# Mutations in a minibinder for a halobacterial winged helix-turn-helix protein

The target was a winged helix-turn-helix domain-containing protein from Halobacteria.

Target sequence: MTATQTDIHLSPTDEAILDEIDAHGRATTTLIARVIDKNEQHVRDRVKRLVEHGVLMTVAPHLYDRPEAARDYLPADEFDD

Starting binder: SNLRFEPETLPANPEARAVFERAMAKLSPEVERKLEEYGLATVTVPYKGGREVTVRLFLEDDVLTVDYRDPETGKIRINVYRRV

This is the structural model for those sequences.
Amino acid sequence: MTATQTDIHLSPTDEAILDEIDAHGRATTTLIARVIDKNEQHVRDRVKRLVEHGVLMTVAPHLYDRPEAARDYLPADEFDD
Amino acid sequence: SNLRFEPETLPANPEARAVFERAMAKLSPEVERKLEEYGLATVTVPYKGGREVTVRLFLEDDVLTVDYRDPETGKIRINVYRRV
Repeated sequence: MTATQTDIHLSPTDEAILDEIDAHGRATTTLIARVIDKNEQHVRDRVKRLVEHGVLMTVAPHLYDRPEAARDYLPADEFDD
Repeated sequence: SNLRFEPETLPANPEARAVFERAMAKLSPEVERKLEEYGLATVTVPYKGGREVTVRLFLEDDVLTVDYRDPETGKIRINVYRRV
């Protein structure tokens, strides 16, 4: 898919990241980098940009999913201490 | 229980607490090795009504994120731990 964001181009790495999340669900950058065979820091940098532009969201520390999946998650205020 | 990880969050729901506790009890050296090498491991734990749930564990840096899909609601429950 070509870039659909007004402020960023989706690189081939971006597309691979999104394809991995779309196919197998929420993932960390370490897992994504290993599966798509890319440098982990590069994947971290790309994921950070995808989150900044609303293409991905953080669901837990280092764990990412599509914003469209938000309804599958329980609100954070259900956590207890 | 593996004392190498301390919780950063605590679920309000008692059944969820039990699921996470059972999952952490299955954090064997073999599961830890898979987390270190691959970044993802799964364990299966008992759930009420004779069912089982599959719990996913993700390790990145010193943060262990543990999740499962709650069979009663269909929603994903997440708990977070830090390696000490």

All structures and outcomes described here were computed, and none was measured experimentally.

## 1. P to R at position 11

Binder loop residue P11 only grazed target E78 and D80. Mutating it to R left predicted binding essentially unchanged, and the starting binder remained the working design. R11 just brushed target F79 and formed no salt bridge with the nearby acids, suggesting a peripheral position.

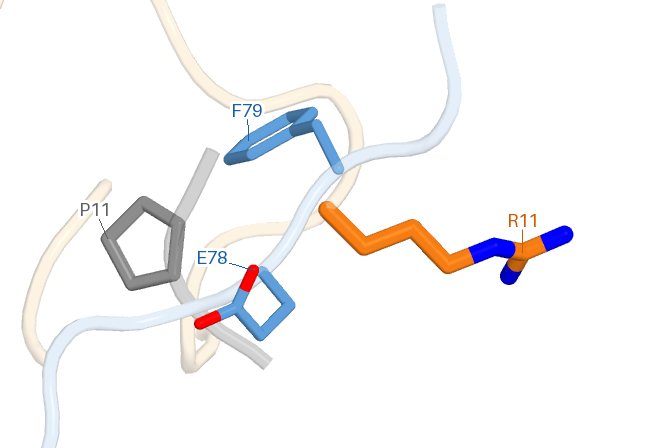
P to R at position 11 near target E78 and F79, with the old binder laid onto the new pose (old side chain gray, new orange, target blue). Here and below, any dashes link polar atoms that lie close in one sampled model; the description keeps to bonds found in a majority of the models.

## 2. E to R at position 60 and K to Q at position 75

Binder E60, in strand 3, hydrogen-bonded to target T29 and T30, touched H62 and formed a salt bridge with R44, although it lay near the like-charged E40. Binder K75, in strand 5, hydrogen-bonded to the target R71 backbone and lay against D72 and L74. The double mutant was predicted to bind more weakly and was dropped. R60 paired with target E40 but faced R44 and gave up the threonine bonds, while Q75 lost the bond to R71. Either mutation could have been responsible.

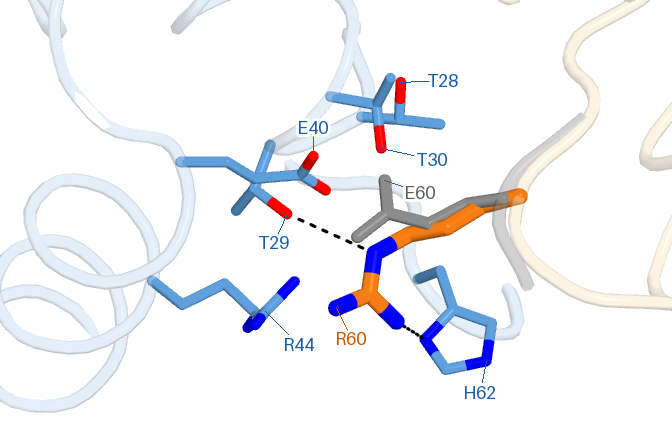
E to R at position 60, with target T29, T30, E40, R44 and H62.

## 3. I to F at position 76 and V to N at position 80

In binder strand 5, I76 rested against target R26 and Y73 and shared a backbone hydrogen bond with D72, while V80 touched target P61. The modelled interface was about as good with both mutations, and neither was kept. F76 preserved those contacts and added a backbone bond to target L74, and N80 still met P61. Both positions appeared tolerant.

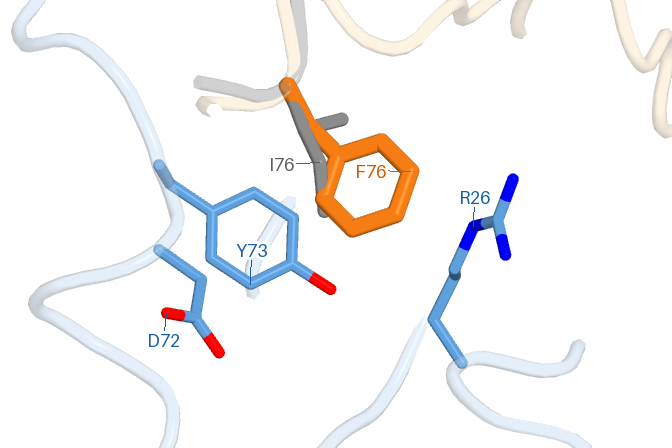
I to F at position 76, with target R26, D72 and Y73.

## 4. E to M at position 60

This variant removed binder E60, with its threonine hydrogen bonds and salt bridge to target R44, on its own. It was expected neither to help nor to hurt, and was set aside. M60 lay against target T28, T30, R44 and H62, so nonpolar contact could apparently substitute for the polar network.

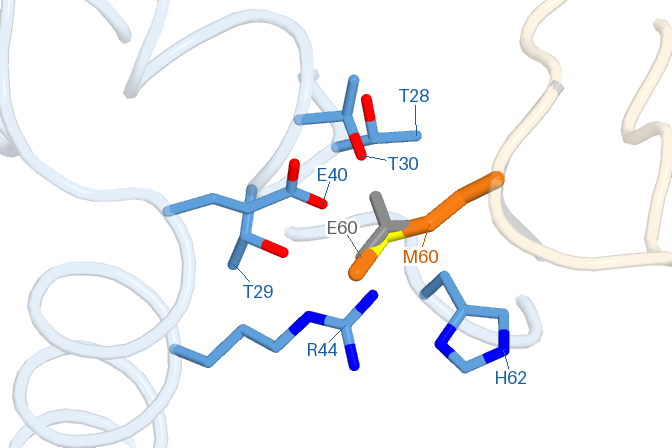
E to M at position 60, with target T28, T30, R44 and H62.

## 5. T to Y at position 9

Binder loop residue T9 leaned on target F79. Predicted binding hardly moved with Y, so the working design stood. The ring met target A76 instead, probably exchanging one minor contact for another.

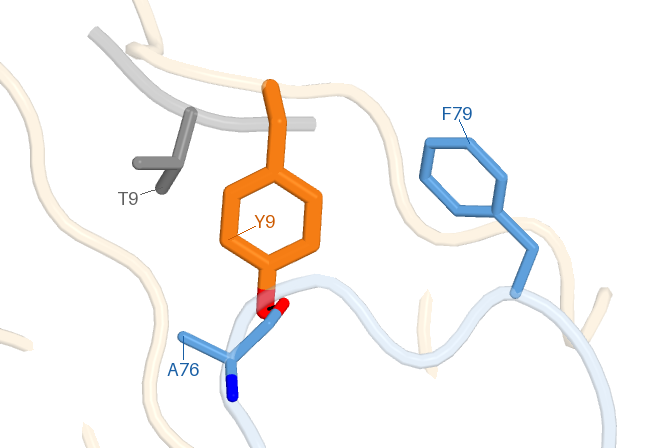
T to Y at position 9, with target A76 and F79.

## 6. F to R at position 58

Binder F58, in strand 3, sat against target T28, L31 and L63. With R there, the modelled interface deteriorated sharply, and the variant was discarded. The binder could no longer be placed reliably, so its new contacts were unknown. A positive charge was probably ill suited to this largely nonpolar patch near target R26.

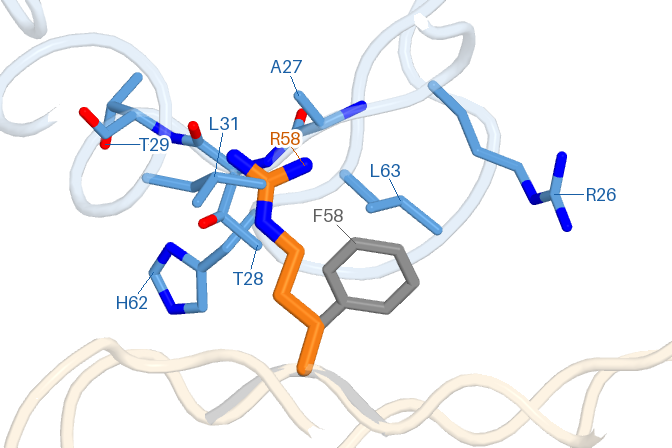
F to R at position 58, laid onto the earlier design's pose, with target R26, T28, L31 and L63.

## 7. E to R at position 36 and E to Y at position 60

Binder E36, in helix 2, made only glancing contact with target R34, while binder E60 bonded to target T29, T30 and R44. This variant was predicted to bind more tightly and became the working design. R36 remained marginal, whereas Y60 hydrogen-bonded to target R44 and lay against H62. An uncharged, polar-tipped ring may have suited a site flanked by opposite charges, although the pairing left the source of the gain uncertain.

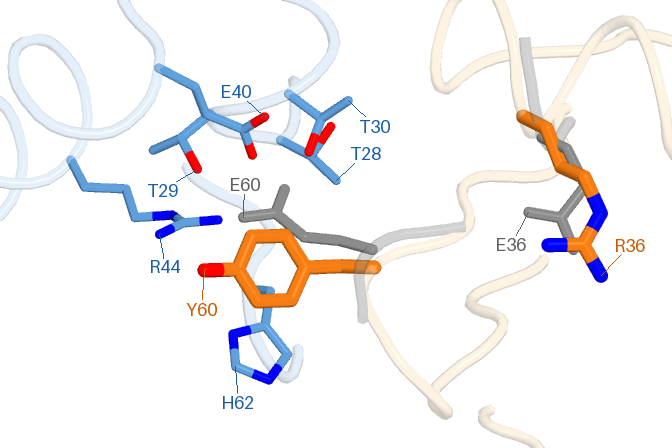
E to Y at position 60, made alongside E to R at position 36, with target T28, E40, R44 and H62.

## 8. T to L at position 65

Binder T65, in strand 4, scarcely reached target A60, P61 and L63. The modelled interface improved with L, which was carried forward. L65 settled against these nonpolar residues, probably filling space that the shorter, polar threonine had left. The gain came despite binder Y60 losing its hydrogen bond to target R44.

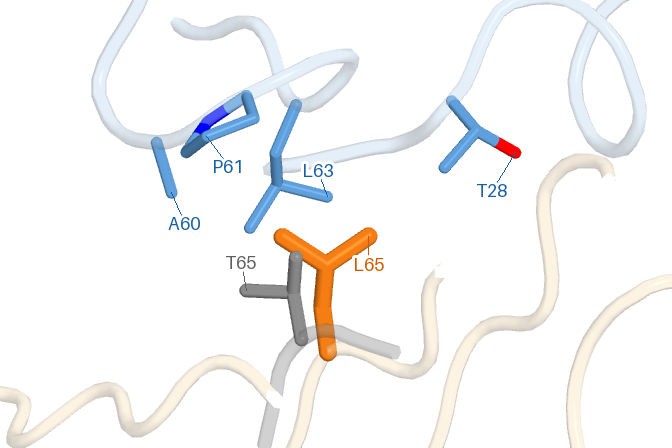
T to L at position 65, with target A60, P61 and L63.

## 9. R to L at position 56

Binder R56, in strand 3, hydrogen-bonded to the target H24 backbone but pressed against the like-charged R26. Mutation to L was expected to help and joined the working design. L56 hardly contacted target R26, so the benefit more likely came from relieving repulsion than from new packing.

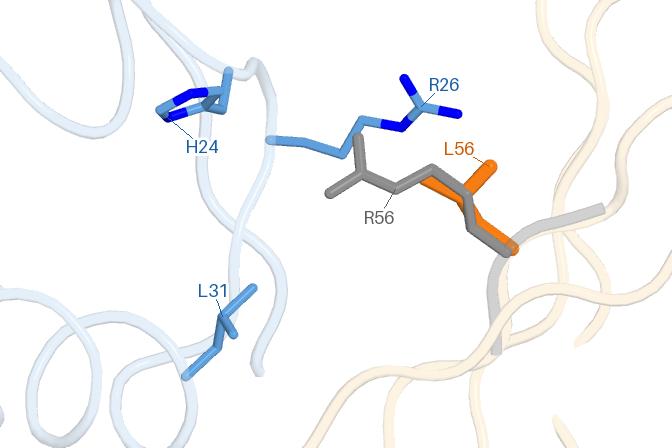
R to L at position 56, with target H24, R26 and L31.

## 10. L to V at position 59

Binder L59, in strand 3, only skimmed target T28 and T30. The V variant was predicted to bind about equally well and was not adopted. V59 hydrogen-bonded to target T28 through its backbone, and the side chain itself seemed to matter little.

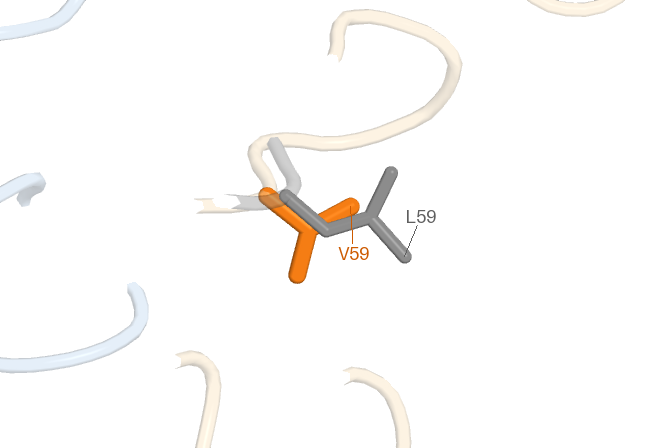
L to V at position 59, with no target residue close enough to be drawn.

## 11. Y to F at position 60

In the working design, binder Y60 lay against target T28, R44 and H62. Removing its hydroxyl was predicted to weaken binding, so Y was retained. F60 touched the same residues, and the contacts did not explain the loss. The hydroxyl may have suited the polar surroundings even without a persistent hydrogen bond.

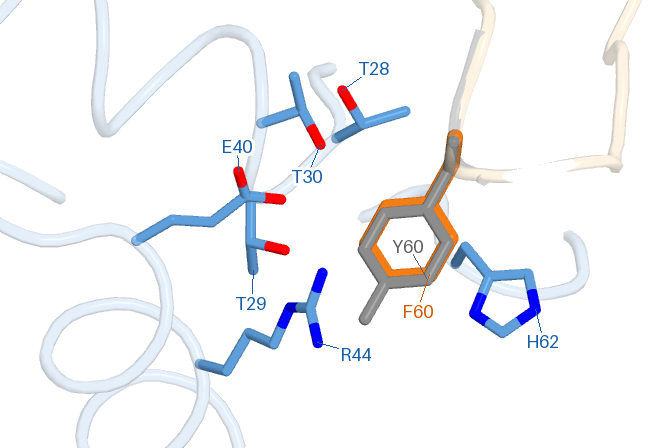
Y to F at position 60, with target T28, E40, R44 and H62.

## 12. V to I at position 63

Binder V63, in strand 4, rested on target H62. The modelled interface neither improved nor deteriorated with I, and V stayed. I63 made the same contact, its extra carbon apparently adding nothing useful.

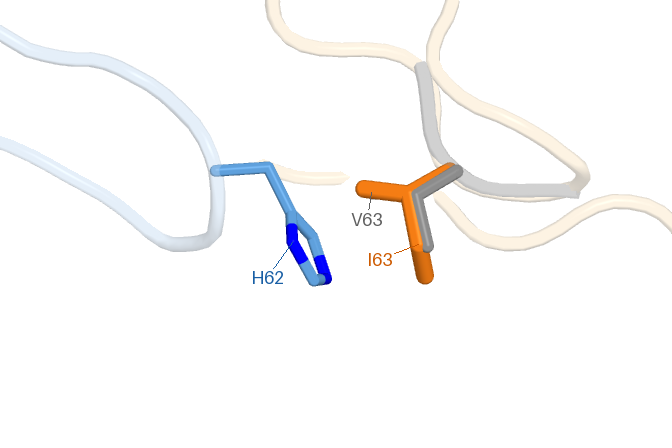
V to I at position 63, with target H62.

## 13. R to F at position 77

Binder R77, in strand 5, lay alongside target L74. Substituting F was expected to hurt, and the variant was rejected. F77 still touched L74, and binder R69 gained a salt bridge to target D72, so the contacts offered no explanation. A positive charge may have been preferable near the target's acidic C-terminal tail.

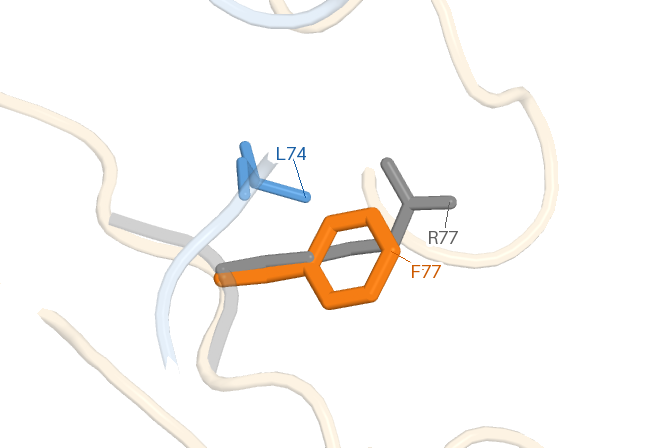
R to F at position 77, with target L74.

## 14. E to Q at position 37

Binder E37, in helix 2, hydrogen-bonded through its backbone to target R34. Predicted binding was similar with Q, leaving the working design unaltered. Q37 kept the bond, as was reasonable for an interaction that did not involve the side chain.

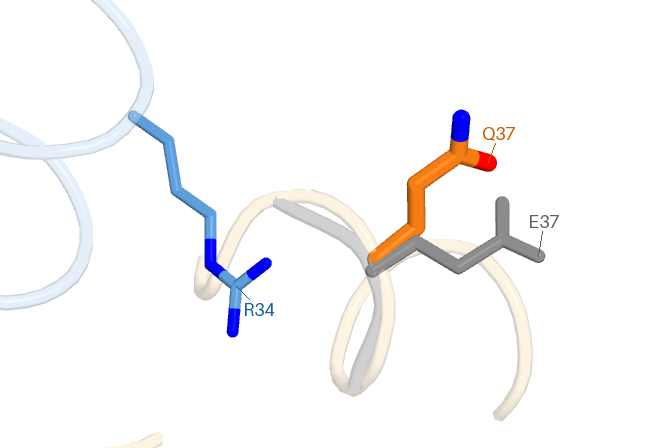
E to Q at position 37, with target R34.

## 15. F to W at position 58

Binder F58 now contacted target R26 as well as T28, L31 and L63. The modelled interface deteriorated with W, which was not kept. W58 lost contact with target L31, but so had F58 in variants 1 and 5 without a predicted cost. The larger ring may simply have fitted the patch less well.

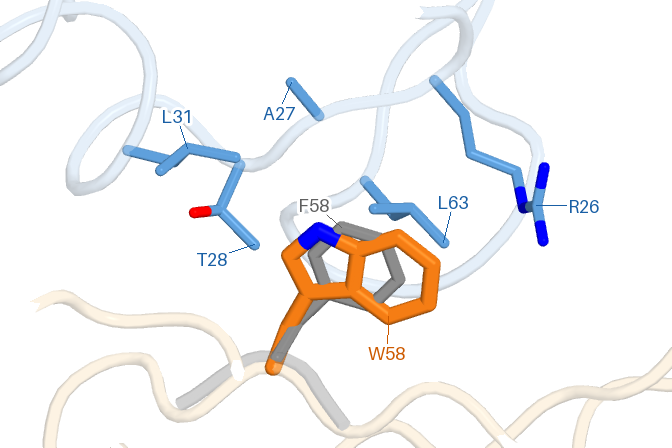
F to W at position 58, with target R26, T28, L31 and L63.

## 16. Y to F at position 38 and L to V at position 65

Binder Y38, in helix 2, lightly touched target T30, L31 and R34, while binder L65 covered target A60 and P61. Together the mutations were predicted to weaken binding, and both were dropped. F38 lay against target R34, and V65 reached A60 but not P61. A need for length at position 65 would agree with variant 8, although F38 could also have contributed.

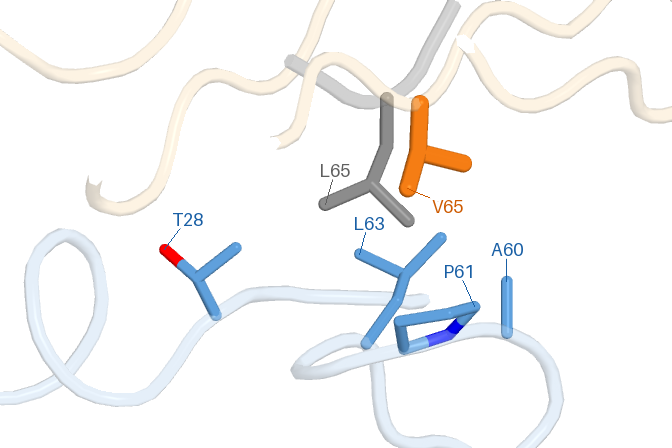
L to V at position 65, with target A60, P61 and L63.

## 17. L to D at position 65 and K to E at position 75

Binder L65 contacted target A60 and P61, and binder K75 lay along target D72, Y73 and L74 while hydrogen-bonding to the R71 backbone. The variant was predicted to bind far more weakly and was discarded. No dependable binding arrangement emerged. D65 would have brought a charge to a nonpolar surface, and E75 an acid next to target D72, but their effects could not be separated.

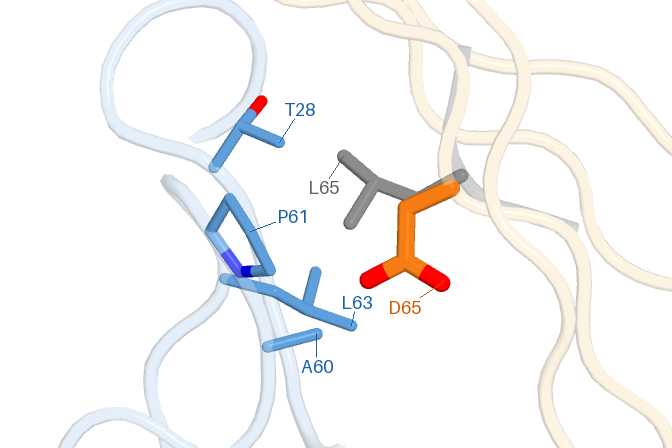
L to D at position 65, laid onto the earlier design's pose, with target A60, P61 and L63.

## Final design and target preferences

The best design was variant 9, carrying E to R at position 36, R to L at position 56, E to Y at position 60 and T to L at position 65. Its interface was modelled with confidence, and it was predicted to bind far more tightly than the starting binder.

Final binder: SNLRFEPETLPANPEARAVFERAMAKLSPEVERKLREYGLATVTVPYKGGREVTVLLFLYDDVLLVDYRDPETGKIRINVYRRV

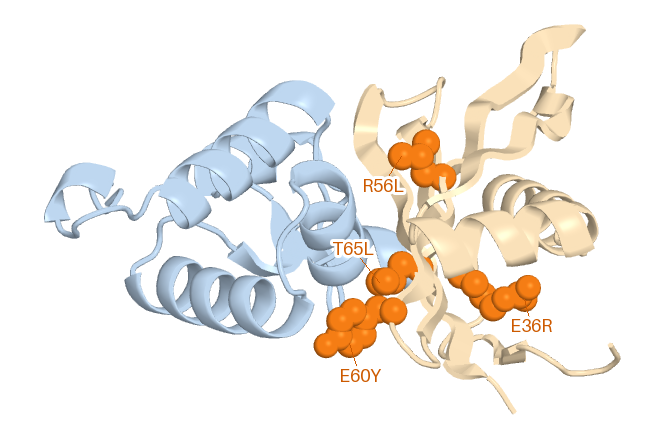
The final complex, with the target pale blue, the binder pale orange and side chains that differ from the start as orange spheres.

The predictions favored an interface carried by binder strands 3 to 5. They preferred F at position 58 against target T28, L31 and L63, Y at position 60 beside target R44 and H62, and a nonpolar side chain with the reach of L at position 65 over target A60 and P61. Near target R26, they favored an uncharged residue at binder position 56, while binder D67 supplied a salt bridge. In strand 5, the favored design kept K75 and R77, backbone bonds from I76 to target D72 and L74, and nonpolar I78 against target V59, A60 and Y73.

Binder positions 9, 11, 37, 59, 63, 76 and 80 tolerated the mutations tried. The predictions argued against R or W at position 58, R at position 56, and F at position 60 or 77. On the weaker evidence of paired mutations, they also disfavored R at position 60, a short or acidic residue at position 65, and loss of the lysine at position 75.